The target was epoxyqueuosine reductase.

Target sequence: MKDPARIKSAVLSSGADICGIAPAVRFIDAPDGFRPKDVYPGCNSVMVFGRKVPSSILEAASCAAYTHASHLVAREVDRITLEACRRLESEGLVSVPVPTDDPYEYWDAEKMRGMGILSLRHAGFLAGLGVIGRNTLLVNRRLGNMMQLGAILVDAELQGDPVIHESYCPRECRICIEECPQKALDGRTVDQRLCRPLSNFRNPKGYTLKKCNLCRKVCPNRFGVAEARAGKKRTR

Starting minibinder: MDEDYEFEIEDVRERKKYLFKQISNYGKLSEEEKKELKKEVRDAGDTVEELRDKSGEEEKEEIALTREKVFWVNDILNFVEE

A model of the two together, with the target as the first chain:
């Protein structure tokens, strides 16, 4: 049996900041089309990783600059995914990379057929990397919500990481819900019809821009749970 | 230990299974069935959040798993309704 720590090290050495493992069985009761085996039938484990997003992108006044930085991080995650697949192959594993964002297969609502879509934030939760906050972003204890996720589907049956059951959002916190300019958040999900006019704003020249990052930016856990709160207490 | 939590946990497990079955068949659902599914997802979400507030430490991991999977159905609903 492959050592989970050694296999994670292959992903971390490829440039990931965090890495967790979800056995494929954790996805068995997910809907058809949203399971790892729908992407790669031989999959027995999902490796999920995160790459830190530089905190300085929250300071950009220009949505073009913010959009550009987001695209750069997404490309870096996909590069890390490919490098990790190469290293895992040298360990004797069959592995399939998952795109961090695009390309994607559309969900065909009339046929109710998924086309191999893996939800990275749910996979990250199932891999023990963090918990999903009220703004629907995965929150890691160390990185906060300032990370881009990637995933690799592997044929080996690896020991999974424990799922985190605590909530990182304080019971009374509703900051992201209250600050959302589109009223798109209810603490459980995001209404994309409301959010998309800002998150996928099409300017007159035809570029699609991320005009809003407010729910990420205002989150008290954006930079991590313990360190961000501890640093905040000391500076005040 | 409160046995009422065990019945409530079992109830939300069954509702989760039902929700996943319904979302897998979404394209075959009538408009009335789709409306009912949205209501049932919301109601299951309310139930699992209440359980999280009341449950003992022993049940918290399973409740967390169930909660996230119910919320996952919410996300799929928002995706397919676009």
């Amino acid at each position: 049996m492959k050592d989970p720590a050694r296999i994670k090290s292959a992903v971390l050495s490829s440039g990931a900041d965090i890495c967790g493992i979800a056995p494929a069985v954790r996805f068995i009761d997910a809907p058809d089309g949203f399971r790892p085996k729908d992407v790669y039938p031989g999959c027995n484990s999902v490796m999920v990783f995160g790459r830190k997003v530089p905190s300085s992108i929250l300071e950009a006044a220009s949505c073009a600059a913010y959009t550009h930085a987001s695209h750069l991080v997404a490309r870096e995650v996909d590069r890390i995914t490919l490098e990790a697949c190469r290293r895992l192959e040298s360990e004797g594993l069959v592995s399939v990379p998952v795109p961090t964002d695009d390309p994607y297969e559309y969900w065909d609502a009339e046929k109710m057929r998924g086309m191999g879509i893996l939800s990275l934030r749910h996979a990250g939760f199932l891999a023990g990397l963090g918990v999903i906050g009220r703004n629907t972003l995965l929150v890691n204890r160390r990185l906060g919500n300032m990370m881009q996720l990637g995933a690799i589907l592997v044929d080996a049956e690896l020991q999974g990481d424990p799922v985190i059951h605590e909530s990182y959002c304080p019971r009374e916190c509703r900051i992201c819900i209250e600050e959302c300019p589109q009223k798109a958040l209810d603490g459980r999900t995001v209404d994309q019809r409301l959010c998309r006019p800002l998150s996928n704003f099409r300017n007159p020249k035809g570029y699609t821009l991320k005009k809003c990052n407010l729910c990420r930016k205002v989150c008290p856990n954006r930079f991590g749970v313990a360190e961000a709160r501890a640093g905040k207490k000391r500076t005040r | 230990m409160d046995e009422d939590y065990e019945f409530e946990i079992e109830d939300v497990r069954e509702r989760k299974k039902y929700l996943f079955k319904q979302i897998s068949n979404y394209g075959k659902l009538s408009e009335e069935e789709k409306k009912e599914l949205k209501k049932e997802v919301r109601d299951a979400g309310d139930t699992v959040e209440e359980l999280r507030d009341k449950s003992g430490e022993e049940e918290k991991e399973e409740i967390a798993l169930t909660r996230e999977k119910v919320f996952w159905v919410n996300d799929i609903l928002n995706f397919v309704e676009e």

All structures and outcomes here are predictions from a structural model, plausible but never checked by experiment.

The first variant combined G27Q, D46Y, W72N and V80Y. The binder's Gly27 had grazed target Ala109 and Met112, Asp46 had formed a salt bridge with target Arg188, and Val80 had rested on target Trp107. Trp72, in binder helix 3, had nestled against target Phe27, Ala30, Ser119 and His122. The variant scored far below the starting design. No reliable binding pose emerged. Losing the broad tryptophan surface or the salt bridge were plausible causes, though neither was tested alone.

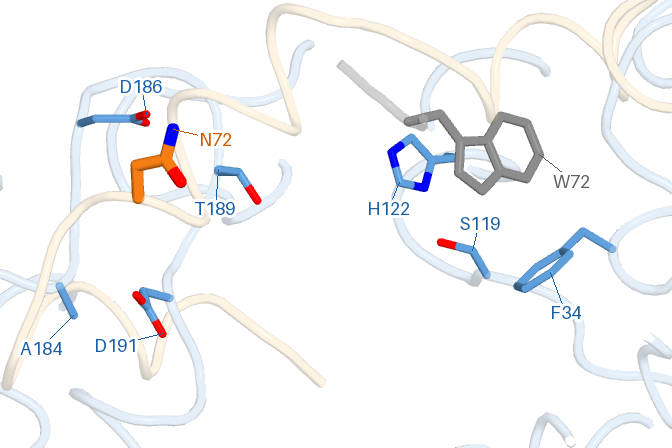
W72N laid onto the earlier design's pose near target Phe34, Ser119 and His122, with the old side chain gray, the new one orange and target residues blue. Throughout, dashed lines are the polar contacts of just the one model drawn; the discussion ignores those that don't recur across predictions.

Next came K16R, E49N and D53H. The binder's Lys16 had paired with target Asp29, Asp53 had paired with target Arg171, and Glu49 had just reached target Arg188. This variant also fell far below the starting design, and the model could not place it with confidence. Arginine kept the positive charge at position 16, so removing acids that faced target arginines was perhaps the costlier change.

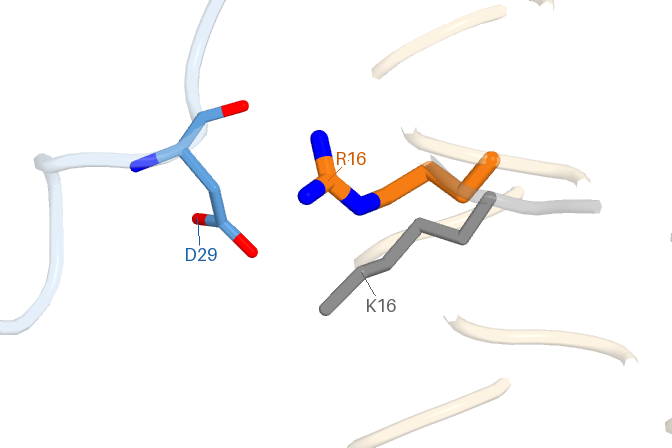
K16R laid onto the earlier design's pose, beside target Asp29.

R52Y and E61D changed binder helices 2 and 3, where Arg52 had brushed target Ser167 and Glu61 had brushed target Val163 and His165. The pair scored above the start and became the running best. Tyr52 settled against target Ser167, while Asp61 lay against target His165 and hydrogen-bonded to it through the backbone. An aromatic ring and a shorter acid may have fitted this target loop more closely than the long, flexible originals.

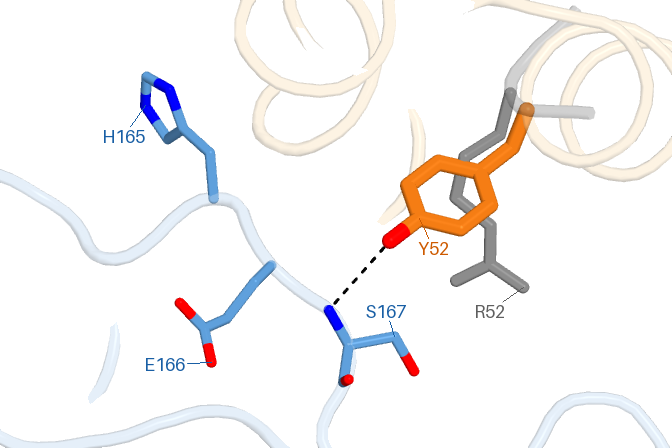
R52Y with target His165, Glu166 and Ser167.

K54R and E68N followed. The binder's Lys54 had made no lasting target contact, and Glu68 had leaned on target Phe125. The result was far below the running best. Arg54 stayed clear of the target and Asn68 still met Phe125, but binder Arg42 and Glu49 lost their bonds to target Arg188. The contacts at the replaced positions did not explain the drop.

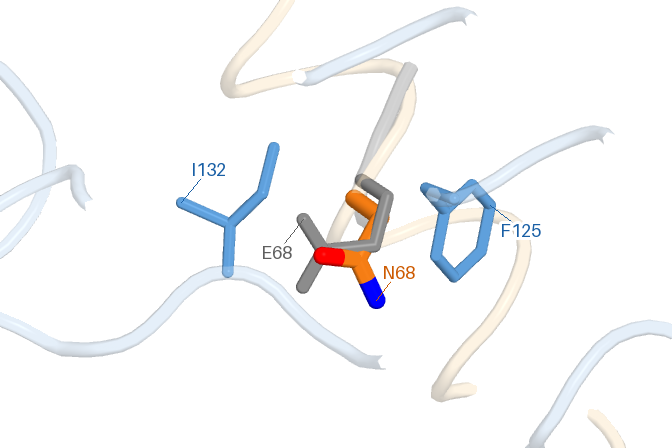
E68N with target Phe125 and Ile132.

Another variant paired E6K with F79W. The binder's Glu6 had no steady partner, whereas Phe79, near the end of helix 3, had sat among target Phe34, Tyr106, Trp107 and Ile117. It scored below the running best. Trp79 kept target Phe34 and Ile117 but lost Tyr106 and Trp107, and Lys6 gained no partner. The larger ring may have fitted poorly with its binder neighbors unchanged, although the charge reversal could also have mattered.

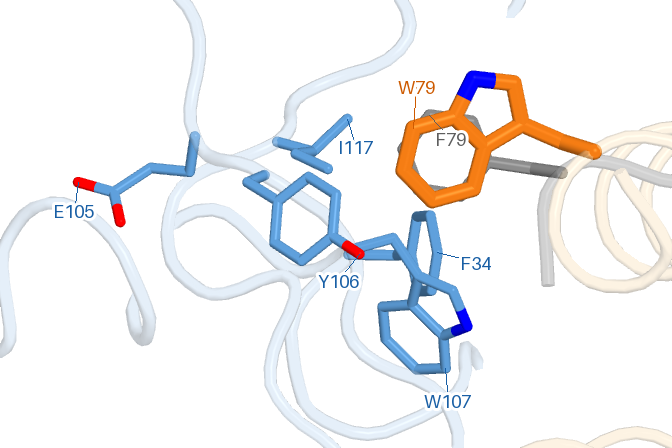
F79W with target Phe34, Tyr106, Trp107 and Ile117.

F20N, E68N and V73L were tried together. Phe20, in binder helix 1, had covered target Asp29, Ala30 and Pro31; Glu68 had touched target Phe125; and Val73 had no steady contact. This combination landed far below the running best. Of that target loop, Asn20 retained only Pro31, which Leu73 also reached, while Asn68 stayed on target Phe125. Reduced nonpolar cover over the loop was one possible cost.

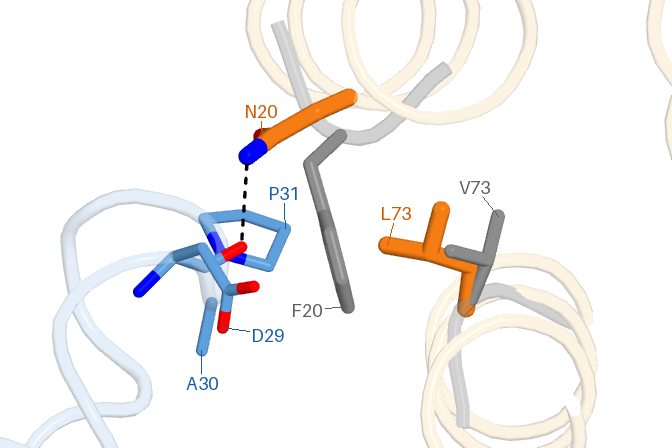
F20N and V73L with target Asp29, Ala30 and Pro31.

F79W was then combined with N78E. The binder's Asn78 had hydrogen-bonded to target Thr189 and the backbone of Val190, next to Phe79 in its largely aromatic pocket. The variant scored far below the running best. Glu78 lost those bonds and approached the like-charged target Asp191, while Trp79 lost target Tyr106. Giving up hydrogen bonds without compensating contact probably hurt in this setting.

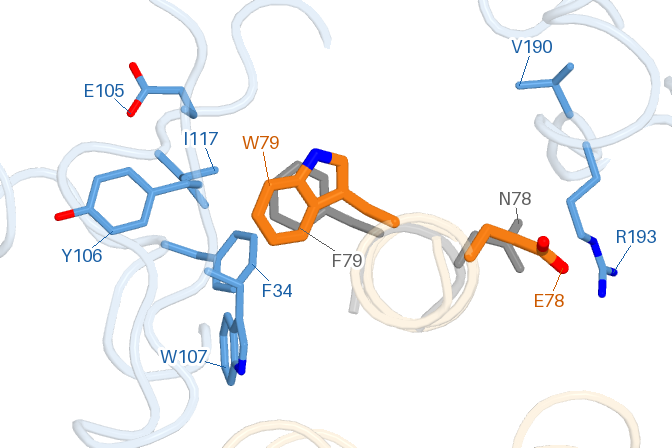
F79W and N78E with target Phe34, Tyr106, Trp107, Ile117, Val190 and Arg193.

The replacements D61V, N74A, I76V and F79W all lay in binder helix 3. Asp61 had contacted target His165, Asn74 target Thr189, Ile76 target Pro31 and Phe34, and Phe79 the aromatic pocket. Scoring above the running best, this variant took its place. Val61, Ala74 and Val76 kept the same partners, Trp79 rested on target Tyr106, and binder Tyr52 gained hydrogen bonds to target His165. The smaller side chains at 74 and 76 may have let the helix accommodate tryptophan, but no single replacement could be credited.

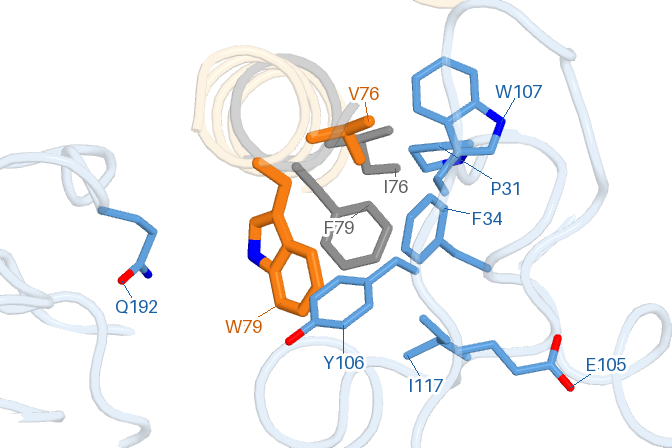
F79W and I76V with target Pro31, Phe34, Tyr106, Trp107, Ile117 and Gln192.

K60I, E81T and E82N came next. The binder's Lys60 had lain against target His165, and its terminal Glu81 and Glu82 had formed salt bridges with target Arg193 and Arg196, respectively. The score dropped far below the running best. Ile60 touched target His165 and Lys232, Thr81 only skimmed target Arg193, and Asn82 hydrogen-bonded to that arginine. Neutral residues apparently could not stand in for the ion pairs, and binder Tyr52 and Glu57 also lost contacts with target His165.

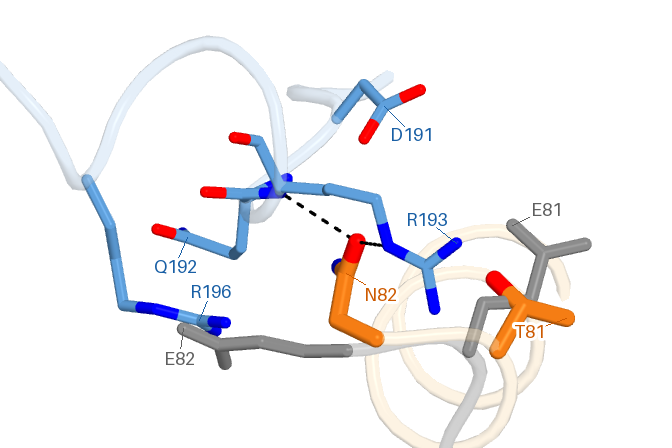
E82N and E81T with target Asp191, Gln192, Arg193 and Arg196.

A further variant carried K16N, I23M, F71D and V76W. The binder's Lys16 had hydrogen-bonded to the backbone of target Asp29, Ile23 had touched target Trp107, Phe71 had lain along target Arg188, and Val76 had met target Pro31 and Phe34. It came in below the running best. Asn16 and Met23 lost steady contact, while Trp76 added target Met115. Asp71 formed a salt bridge with target Arg188, but binder Arg42 and Asp46 lost their bonds to it, so the new pairing seemed to displace existing ones.

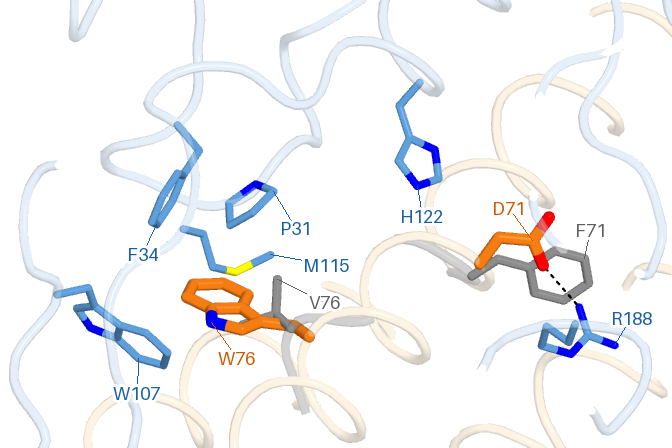
V76W and F71D with target Pro31, Phe34, Trp107, Met115 and Arg188.

F20N and E68N were then tested as a pair. By now the binder's Phe20 rested on target Pro31 and Asp32, and Glu68 on target Phe125 and Ile132. The variant scored about level with the running best, which was kept. Asn20 made only glancing contact, whereas Asn68 hydrogen-bonded to target His122 and touched Phe125 and Leu126. A gain at one site may have offset a loss at the other, or both effects may have been small.

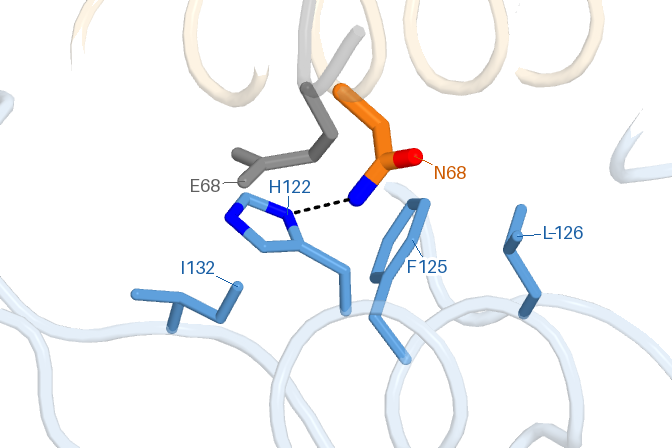
E68N with target His122, Phe125, Leu126 and Ile132.

L65E, E68R, N78D and E81M altered binder helix 3. Leu65 had touched target Val163, Glu68 target Phe125 and Ile132, Asn78 had hydrogen-bonded to target Thr189 and Val190, and Glu81 had paired with target Arg193. This set scored far below the running best and yielded no dependable pose. Placing a charge against nonpolar Val163 and removing the salt bridge were both plausible liabilities.

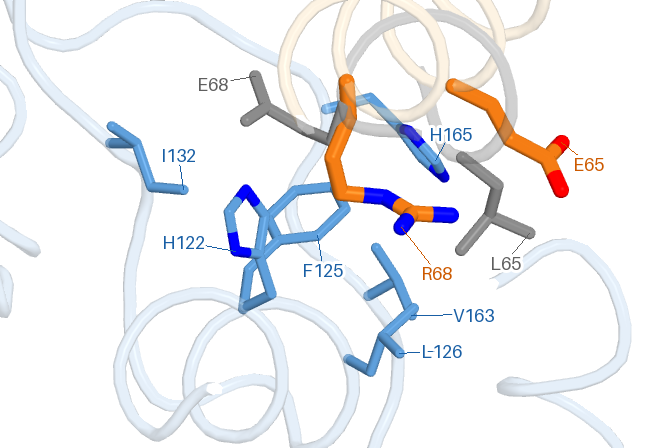
E68R and L65E with target His122, Phe125, Leu126, Ile132, Val163 and His165.

E68W and E82K replaced the binder glutamates that had contacted target Phe125 and Ile132 and paired with target Arg196, respectively. The outcome was far below the running best. Lys82 put a positive charge beside that arginine, where repulsion was expected. Trp68 met target His122 and Phe125, but its bulk may have disturbed its neighbors, since binder Lys69 lost target Arg26 and binder Trp72 lost target Phe27.

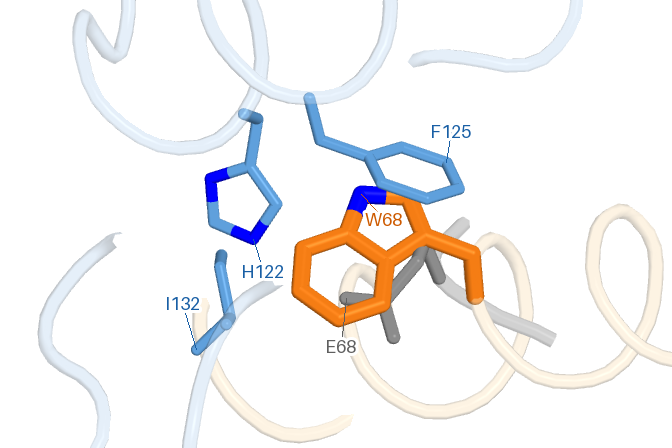
E68W with target His122, Phe125 and Ile132.

K17R was combined with E68N and N78E. The binder's Lys17 had no steady partner, Glu68 lay on target Phe125 and Ile132, and Asn78 hydrogen-bonded to target Thr189 and Val190. The variant scored above the running best and was carried forward. Arg17 formed a salt bridge with target Asp29, and Asn68 touched target Phe125 and Leu126. Glu78 again sat near target Asp191, but now lay along Thr189, Val190 and Asp191. That contact and the new ion pair may have outweighed the repulsion, though their contributions were not separated.

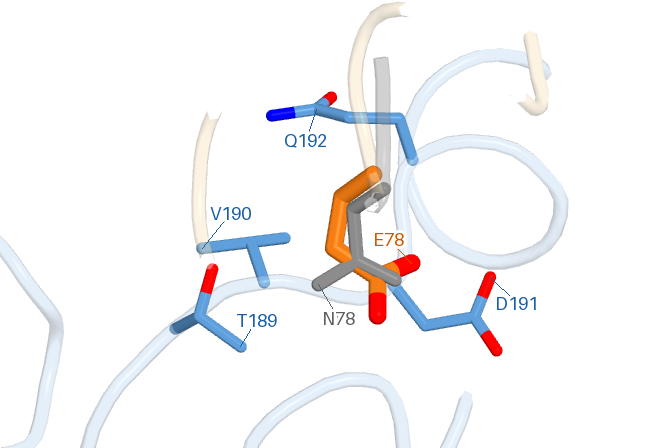
N78E with target Thr189, Val190, Asp191 and Gln192.

F20N was also tried with K60A. The binder's Phe20 now spanned target Pro31, Asp32 and Trp107, and Lys60 touched target His165. Together they scored far below the running best. Ala60 still reached His165, but Asn20 had no steady contact, and binder Arg17 and Ser24 lost their bonds to target Asp29 and Met112. The ring may have helped seat helix 1 in this design, although shortening Lys60 could have shared the blame.

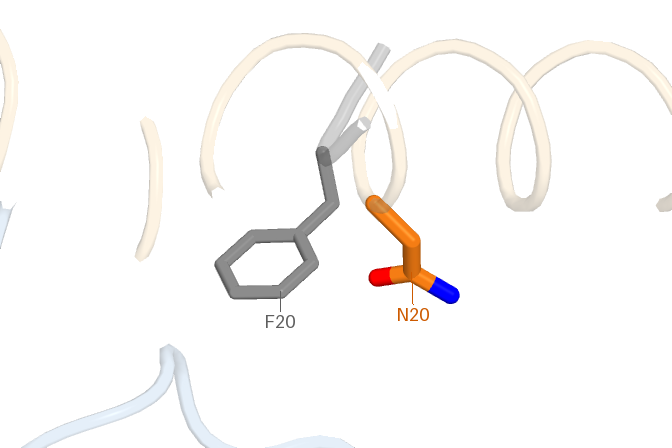
F20N with the old binder laid onto the new pose, and no target residue close enough to be drawn.

The overall best design carried K17R, R52Y, E61V, E68N, N74A, I76V, N78E and F79W. It scored far above the start, with a confidently predicted interface.

Final sequence: MDEDYEFEIEDVRERKRYLFKQISNYGKLSEEEKKELKKEVRDAGDTVEELYDKSGEEEKVEIALTRNKVFWVADVLEWVEE

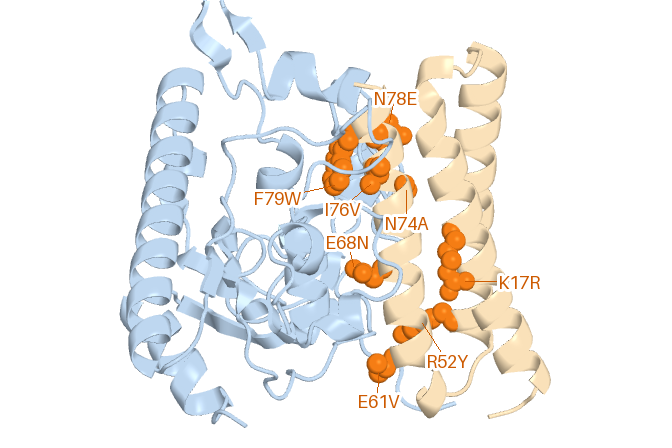
The whole final complex, with the target pale blue, the binder pale orange and side chains that differ from the start as orange spheres.

The predictions favored an interface centered on binder helix 3, with aromatic or nonpolar side chains on the target's rings: Trp72 against target Phe27, Pro31, Phe34 and His122, and Val76, Trp79 and Val80 around target Phe34, Tyr106 and Trp107. Binder Phe20 covered target Pro31, while Tyr52 and Val61 met target His165. Complementary charges surrounded this core, with binder Arg17 facing target Asp29 and the binder acids Asp46, Asp75 and Glu82 facing target Arg188, Arg121 and Arg196. Asp75 was never varied, so its role rested on contacts alone.

The predictions leaned against shrinking binder Trp72, removing acids opposite the target's arginines, putting a positive charge at binder position 82, or placing tryptophan or arginine at position 68. Phe20 seemed safer kept, though its loss was tolerated once. Binder Asn68, Glu78 and Trp79 each appeared in variants that scored both above and below the running best, so they were favored only in the right combination.